# Designing a minibinder against an Alteromonas cytochrome c

The most distinctive residue at this site was a histidine, the one in the CXXCH motif through which c-type cytochromes hold their heme. The target was a cytochrome c from Alteromonas, and the binder was a helical miniprotein of 63 residues. Every structure, and every verdict on whether binding rose, fell or held, was computed rather than measured.

Target sequence: MEIASSPAQPVEVTLAKSLTVNPRDVLTRYGCQGCHQVQGAGGTLGPSLDNVISEKGRAFFLRKVKEPQFNNSSSTMPQMPITDDELEALAEFLSSI

Starting binder: SNEAILARFVRMSPEELDDLERILKRMMYMPGSFETAAVLLHLLYRARKIQENGKDPSDAEDF

Structure prediction before any mutation:
Amino acid sequence: MEIASSPAQPVEVTLAKSLTVNPRDVLTRYGCQGCHQVQGAGGTLGPSLDNVISEKGRAFFLRKVKEPQFNNSSSTMPQMPITDDELEALAEFLSSI
Amino acid sequence: SNEAILARFVRMSPEELDDLERILKRMMYMPGSFETAAVLLHLLYRARKIQENGKDPSDAEDF
Repeated sequence: MEIASSPAQPVEVTLAKSLTVNPRDVLTRYGCQGCHQVQGAGGTLGPSLDNVISEKGRAFFLRKVKEPQFNNSSSTMPQMPITDDELEALAEFLSSI
Repeated sequence: SNEAILARFVRMSPEELDDLERILKRMMYMPGSFETAAVLLHLLYRARKIQENGKDPSDAEDF
């Protein structure tokens, strides 16, 4: 079976695509609010996401979503099949709230 | 309740938890099932840590 990977895209294309993605649809699609509160809505199994960018930084957030155990091998946060465009849109939204 | 589900998972055998994890991971790729699968996987991972070393890692979760 052939292993397929997405081709690398220039940063300009990824940024342009992220501007067309609705970040609230991303939250719903991947169920982030099952465990996290966003602007007072969601579960409390994990920490609120309102200040995650300001407290941890964008690079930390992007990596944590892609590799939940990178900073804590006991993390119980599930990995999800989020695309780069979706994740960038989510990060931009979380930095603006 | 999530704590009742966790208590049930802690009493399951490792083989049963492995089977459940495979089902839940498949649900993470299906539209409409992500939130439920994510919550249950979180609880399953907590249950495994409790079975392995007696500690519930939720108190130490760092985003």

In the starting model, the binder's third helix ran past target Tyr30, Gly34, Leu45, Thr76 and Pro78. Its second helix met target Met80 and Pro81, and its tail reached that histidine, His36. Each variant was made from the parent sequence, meaning the best design up to that point, and compared with it. All substitutions were in the binder.

1. Met28Phe, Leu41Met, Glu61Arg and Phe63Gln together scored far below the parent sequence. In the parent, Met28 had touched target Met80, Leu41 had rested on target Pro78, and Glu61 had hydrogen-bonded to target Ser75. Phe63 had occupied a largely hydrophobic target pocket that included His36, Leu49, Val52, Phe60, Phe61 and Met77. The variant could not be placed reliably on the target, and no one substitution could be blamed.

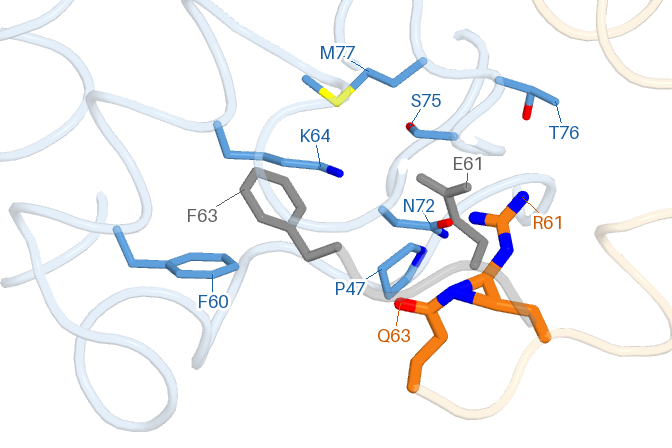
Phe63Gln and Glu61Arg overlaid on the parent's pose, with old side chains in gray, new ones in orange, and target residues including Phe60, Lys64, Ser75 and Met77 in blue. Throughout, dashed lines are the polar contacts of just the one model drawn; the text follows the consensus of the predictions, so the two can differ.

2. With Leu41Gln alone, computed binding went down sharply. The leucine, on the third helix, had lain against the ring of target Pro78, and with glutamine no dependable complex emerged. A proline ring offers a nonpolar face, so a polar amide was probably a poor partner for it.

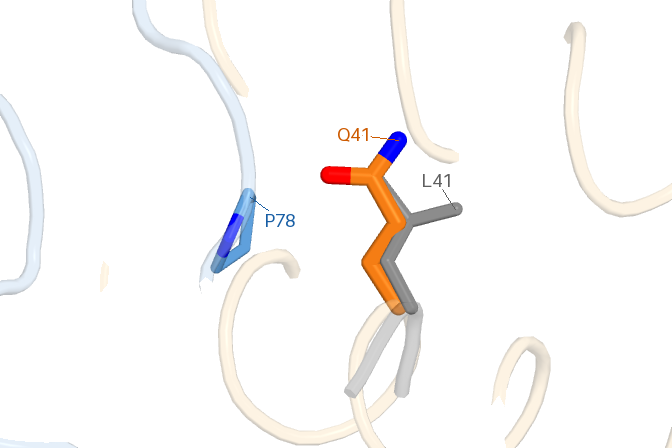
Leu41Gln beside target Pro78.

3. The pair Met28Gln and Leu41Asn underperformed badly in silico. Amides replaced the hydrophobic side chains that had met target Met80 and Pro78, and the binder's position became uncertain. This agreed with a need for nonpolar contact at binder position 41, although the share due to Met28Gln remained unknown.

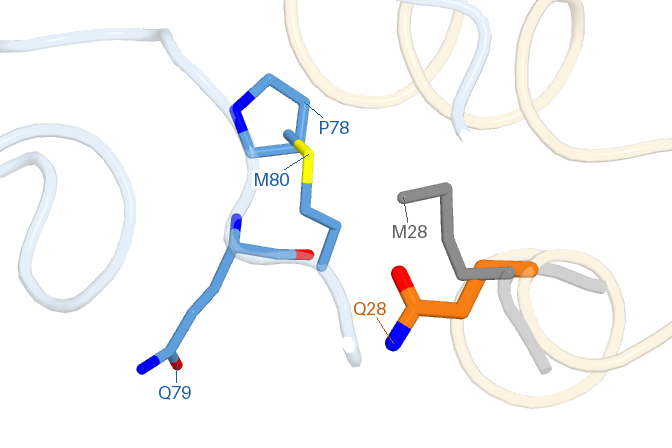
Met28Gln superimposed on the parent's pose, near target Pro78, Gln79 and Met80.

4. Phe63Arg scored far below the parent sequence. The binder's terminal ring had nestled among target Leu49, Val52, Phe60, Phe61 and Met77, whereas the arginine variant had no convincing bound arrangement. Burying a charge among such oily neighbors is costly, which was the likely cause.

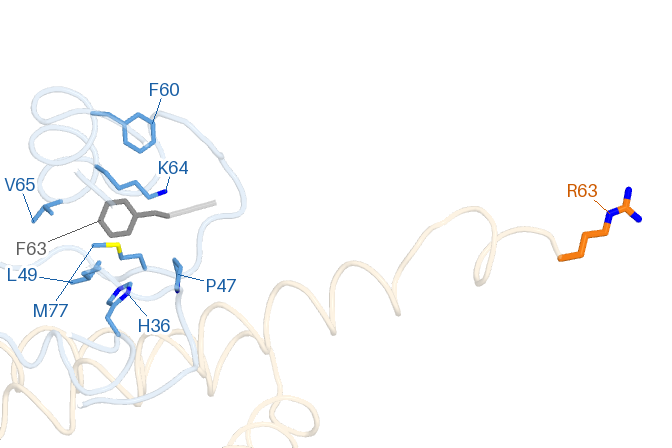
Phe63Arg laid onto the parent's pose, among target His36, Leu49, Phe60 and Met77.

5. Combining Asn2Leu, His42Tyr, Arg46Gly and Phe63Gln sent computed binding steeply down. Asn2 had only grazed target Leu45, but His42 had leaned on it and hydrogen-bonded to target Thr76, which Arg46 also touched. The pocket-filling ring of Phe63 was removed too. With no trustworthy model of the complex, these effects could not be separated.

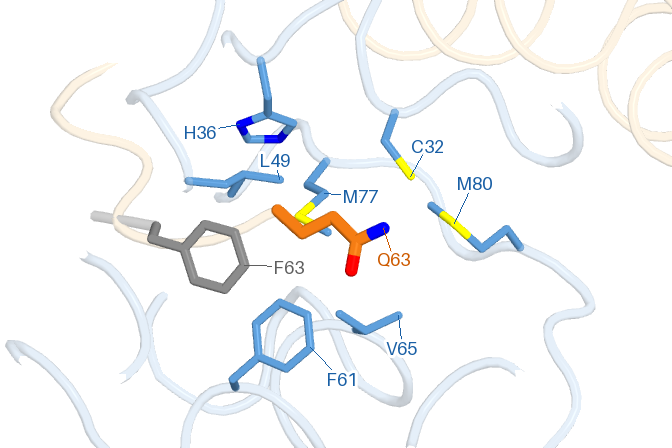
Phe63Gln overlaid on the parent's pose, with target His36, Leu49, Phe61 and Met77.

6. Phe34Ala outperformed the parent sequence in silico and was carried forward. The phenylalanine had contacted target Arg29 and Tyr30, while alanine kept only Tyr30. Nearby, binder Val39 gained contact with target Leu45, and binder Glu35 left target Gly31. Removing the bulky ring may have let the third helix settle more comfortably.

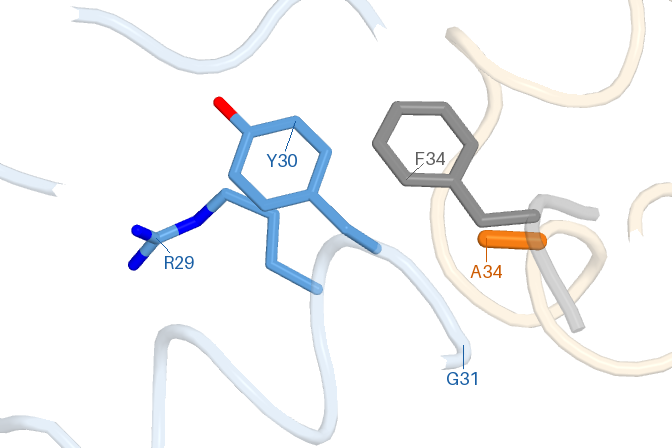
Phe34Ala next to target Arg29, Tyr30 and Gly31.

7. Computed binding went far down with Val39Glu. The valine had sat against target Gly34 and Leu45, and the variant found no well-defined position. Neither target residue has a side chain that can compensate a carboxylate, so the spot probably suited a compact hydrophobic group better.

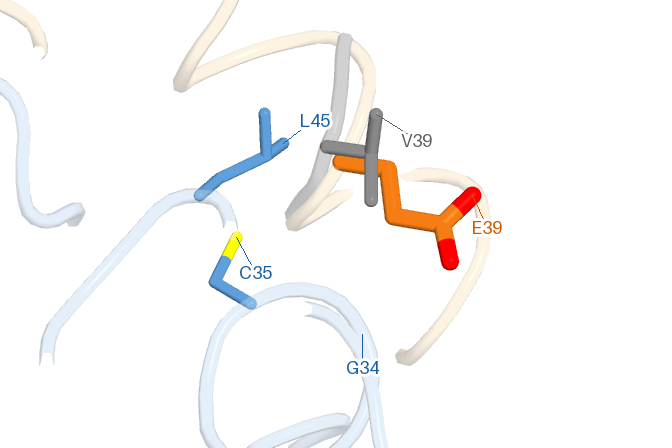
Val39Glu with target Gly34, Cys35 and Leu45.

8. Lys49Gln with Phe63Tyr scored below the parent sequence. Gln49 stayed on target Ser74 and added a hydrogen bond to it. Tyr63 hydrogen-bonded to the backbone of target Ser48 but lost pocket residues including His36, Leu49, Phe61 and Met77. Accommodating the hydroxyl may have displaced the ring, trading good packing for a polar contact, though neither substitution was tested alone.

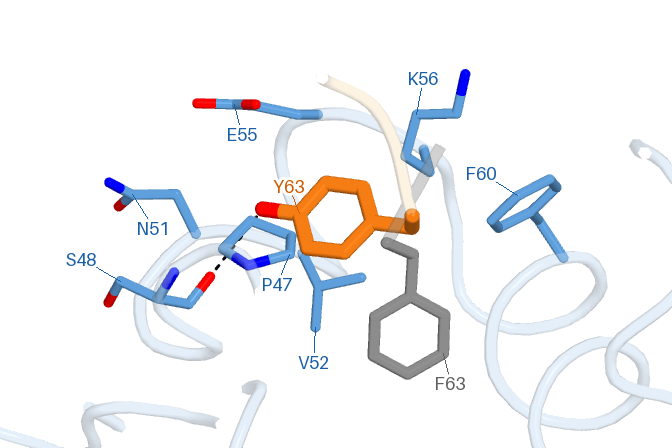
Phe63Tyr among target Pro47, Ser48, Val52, Lys56 and Phe60.

9. Tyr29Ile underperformed in silico. Old and new side chains on the second helix both touched target Pro81, and binder Glu35 even picked up a contact with target Gln33. The contacts did not explain the decline.

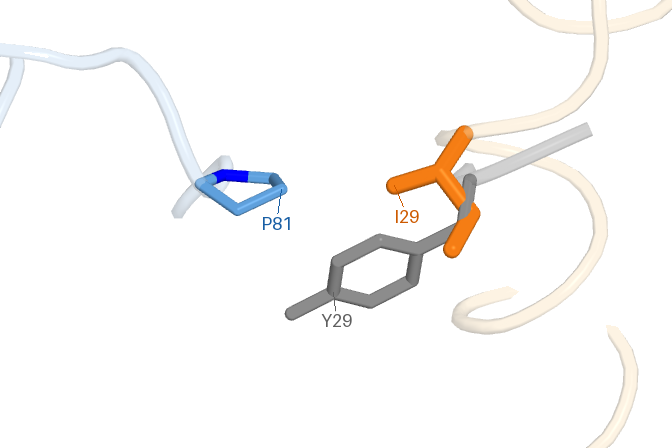
Tyr29Ile beside target Pro81.

10. A variant carrying Glu35His, Arg46Tyr, Pro57Glu and Asp62Asn scored far below the parent sequence. Glu35 had lain against target Gly34, Arg46 and Pro57 against target Thr76, and Asp62 had hydrogen-bonded to target Asn71. Helix and tail changed at once, and the predicted complex was too uncertain to show which mattered.

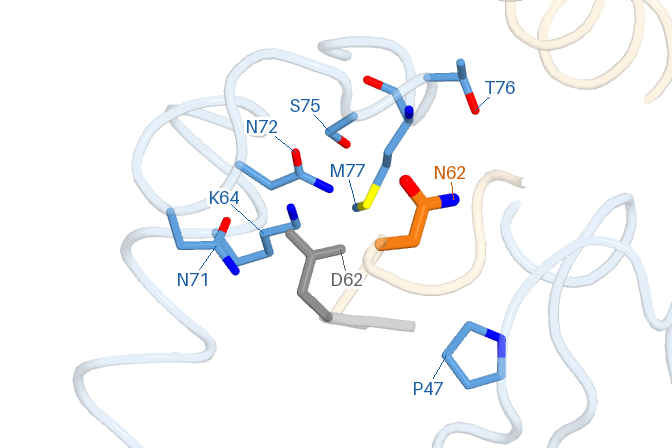
Asp62Asn superimposed on the parent's pose, near target Lys64, Asn71, Asn72 and Ser75.

11. With Asn2His and Lys49Phe, computed binding went up, and both joined the parent sequence. His2 made fuller contact with target Leu45 than asparagine had, while binder Val39 lost its contact there. Phe49 rested on target Ser74, as lysine had. Better packing at either spot could have contributed.

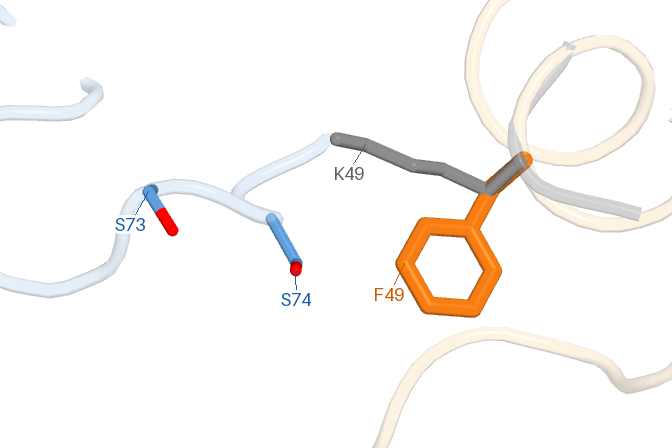
Lys49Phe alongside target Ser73 and Ser74.

12. Arg8Ala, Tyr29Arg, Ala38Val and Ala60Asn together scored above the parent sequence, and all were kept. Ala38 had only brushed the target, whereas valine reached target Gly31 and Met80. Arg29 stayed on target Pro81, and neither Ala8 nor Asn60 made lasting contact. Binder His42 lost its packing against target Thr76 but retained the hydrogen bond. Filling a small gap with valine was a plausible source of the gain, but no variant isolated it.

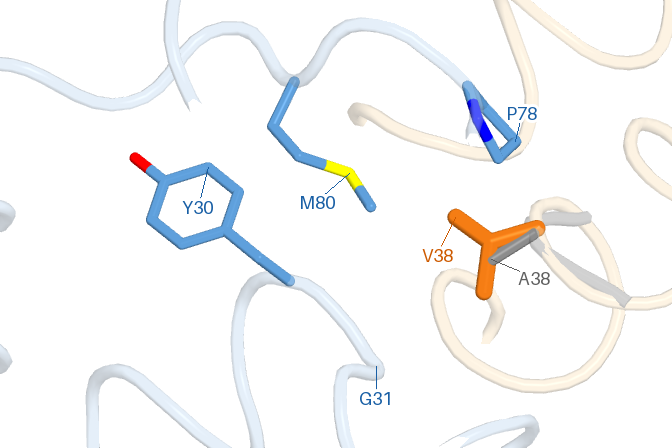
Ala38Val amid target Tyr30, Gly31, Pro78 and Met80.

13. Glu35Trp, Leu41Tyr, Tyr45Phe and Glu61Asp as a set underperformed by a wide margin in silico, leaving no reliable binding geometry. Larger rings may have crowded target Gly34 and Pro78, where Glu35 and Leu41 had sat. Tyr45, which had covered target Thr76 and Pro78, lost its hydroxyl. Glu61 had formed a salt bridge with target Lys64 and hydrogen bonds to target Ser75 and the Thr76 backbone, which the shorter aspartate might have struggled to reach.

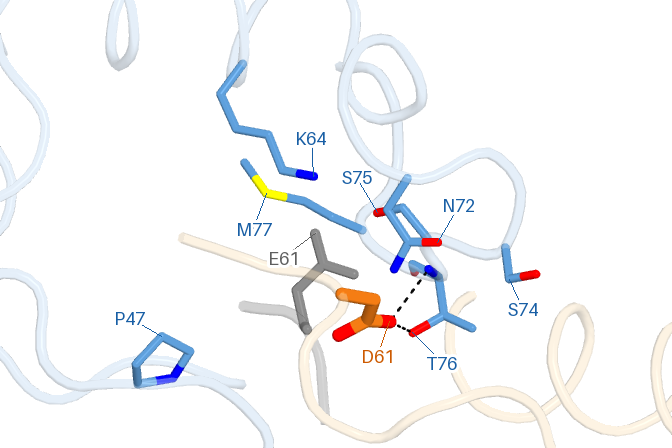
Glu61Asp with target Lys64, Ser75 and Thr76.

14. Phe49Leu scored about level with the parent sequence, which kept its phenylalanine. Leucine lay against target Ser74 just as the ring had, suggesting that this contact did not require an aromatic side chain.

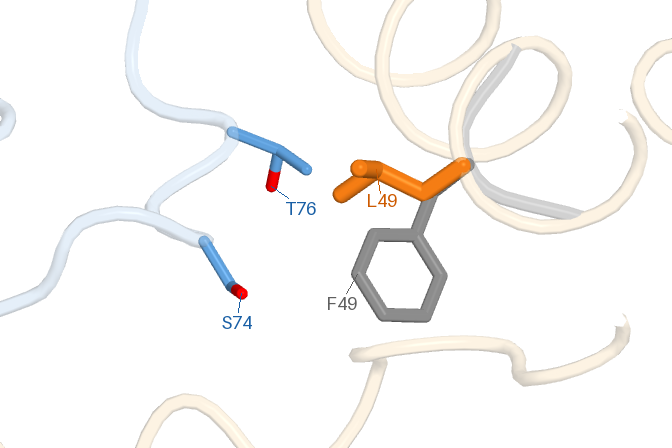
Phe49Leu near target Ser74 and Thr76.

15. Phe63Asn brought computed binding down. Asparagine still touched target His36 and Met77 but gave up Leu49, Val52, Phe61 and Lys64. The small polar side chain apparently left much of the pocket unfilled, although the binder still had a defined position, unlike the earlier arginine variant.

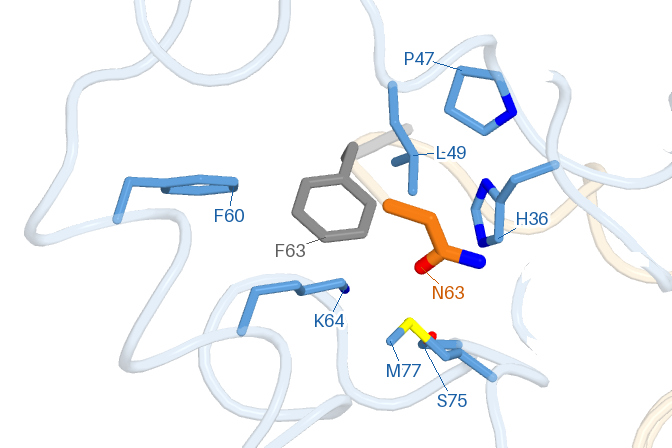
Phe63Asn among target His36, Leu49, Phe60, Lys64 and Met77.

16. Tyr45Trp paired with Phe63Ile scored far below the parent sequence. Trp45 kept target Thr76 and Pro78 and added Met77, while Ile63 kept the pocket contacts and added target Phe60. Binder His42 also regained its packing against target Thr76. These contacts did not account for the drop, a reminder that touching more residues need not mean fitting them better.

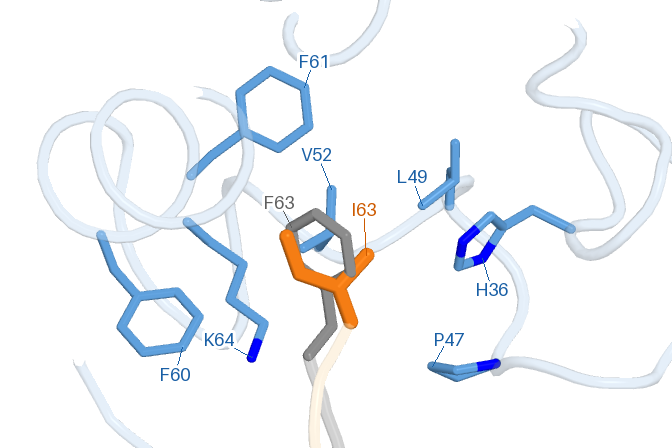
Phe63Ile surrounded by target His36, Leu49, Val52, Phe60 and Phe61.

17. Computed binding went down steeply with Arg29Glu and His42Val. Glu29 still touched target Pro81, but Val42 met target Pro78 in place of Leu45 and could not supply histidine's hydrogen bond to target Thr76. Binder Val38 shifted from target Gly31 to Pro78, and binder Glu61 lost its salt bridge to target Lys64 and hydrogen bond to Ser75. One or both substitutions seemed to disturb the interface as far away as the tail.

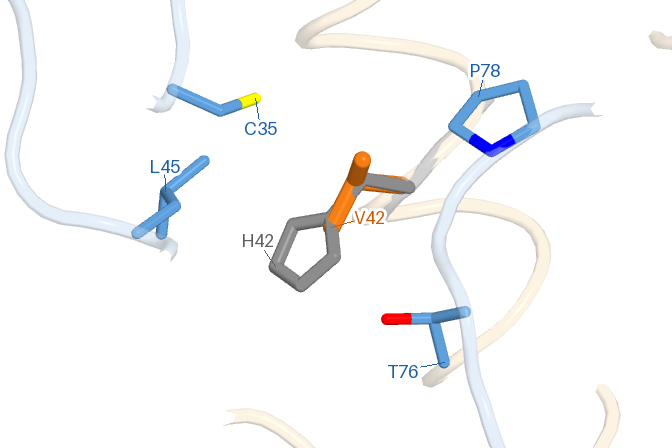
His42Val with target Cys35, Leu45, Thr76 and Pro78.

18. The combination of Glu35Tyr, Tyr45Ala, Pro57Gln and Asp59Ala greatly underperformed in silico. Tyr35 added target Gln33 to the existing Gly34 contact, Gln57 hydrogen-bonded to the backbone of target Ser74, and binder position 59 still had no regular partner. However, Ala45 no longer reached target Pro78, binder His2 left target Leu45, and binder Glu61 lost its salt bridge. Uncovering the proline may have cost more than the new contacts returned, though this was not tested separately.

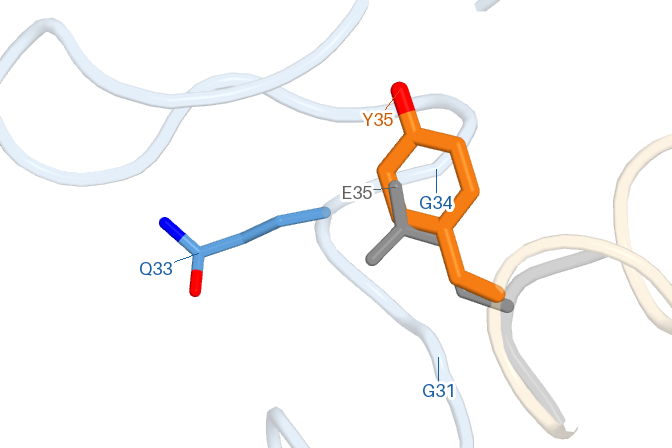
Glu35Tyr beside target Gly31, Gln33 and Gly34.

The best design overall was variant 12, which carried Asn2His, Arg8Ala, Tyr29Arg, Phe34Ala, Ala38Val, Lys49Phe and Ala60Asn. It scored far above the starting binder, and its interface was predicted with confidence.

Final binder: SHEAILAAFVRMSPEELDDLERILKRMMRMPGSAETAVVLLHLLYRARFIQENGKDPSDNEDF

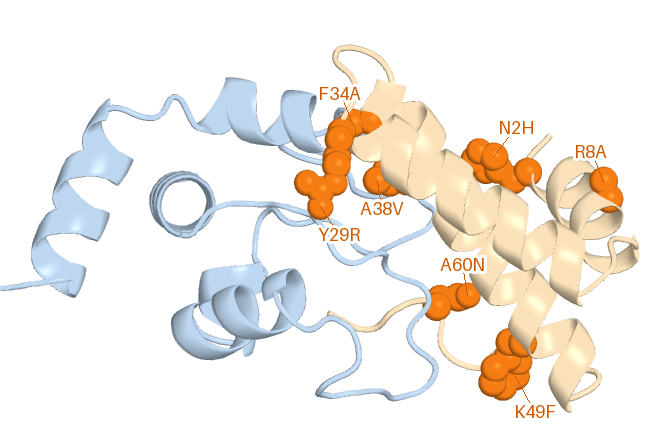
The whole final complex, with the target in pale blue, the binder in pale orange, and side chains that differ from the start as orange spheres.

For this target, the predictions favored a phenylalanine at binder position 63, seated against target His36, Leu49, Val52, Phe61, Lys64 and Met77. Arginine and asparagine each lowered computed binding there, as did every combination containing glutamine, tyrosine or isoleucine. Beside it, the best model paired acidic Glu61 and Asp62 with target Lys64 and Lys56, although neither acid was varied alone.

Along the third helix, the predictions favored a small residue at position 34, facing target Tyr30, and nonpolar side chains at 39 and 41, against target Gly34 and Pro78. Evidence from combined substitutions also supported valine at 38, a hydrogen-bonding histidine at 42 and tyrosine at 45. Position 49 accepted phenylalanine or leucine about equally. On the other helices, the best design placed His2 against target Leu45, and Met28 and Arg29 against target Pro81.

The predictions argued against charged or small polar residues in the pocket, a carboxylate at binder position 39, an amide at 41, a bulky ring at 34 and isoleucine at 29. Variants that gained hydrogen bonds while giving up hydrophobic packing also had weaker predicted binding.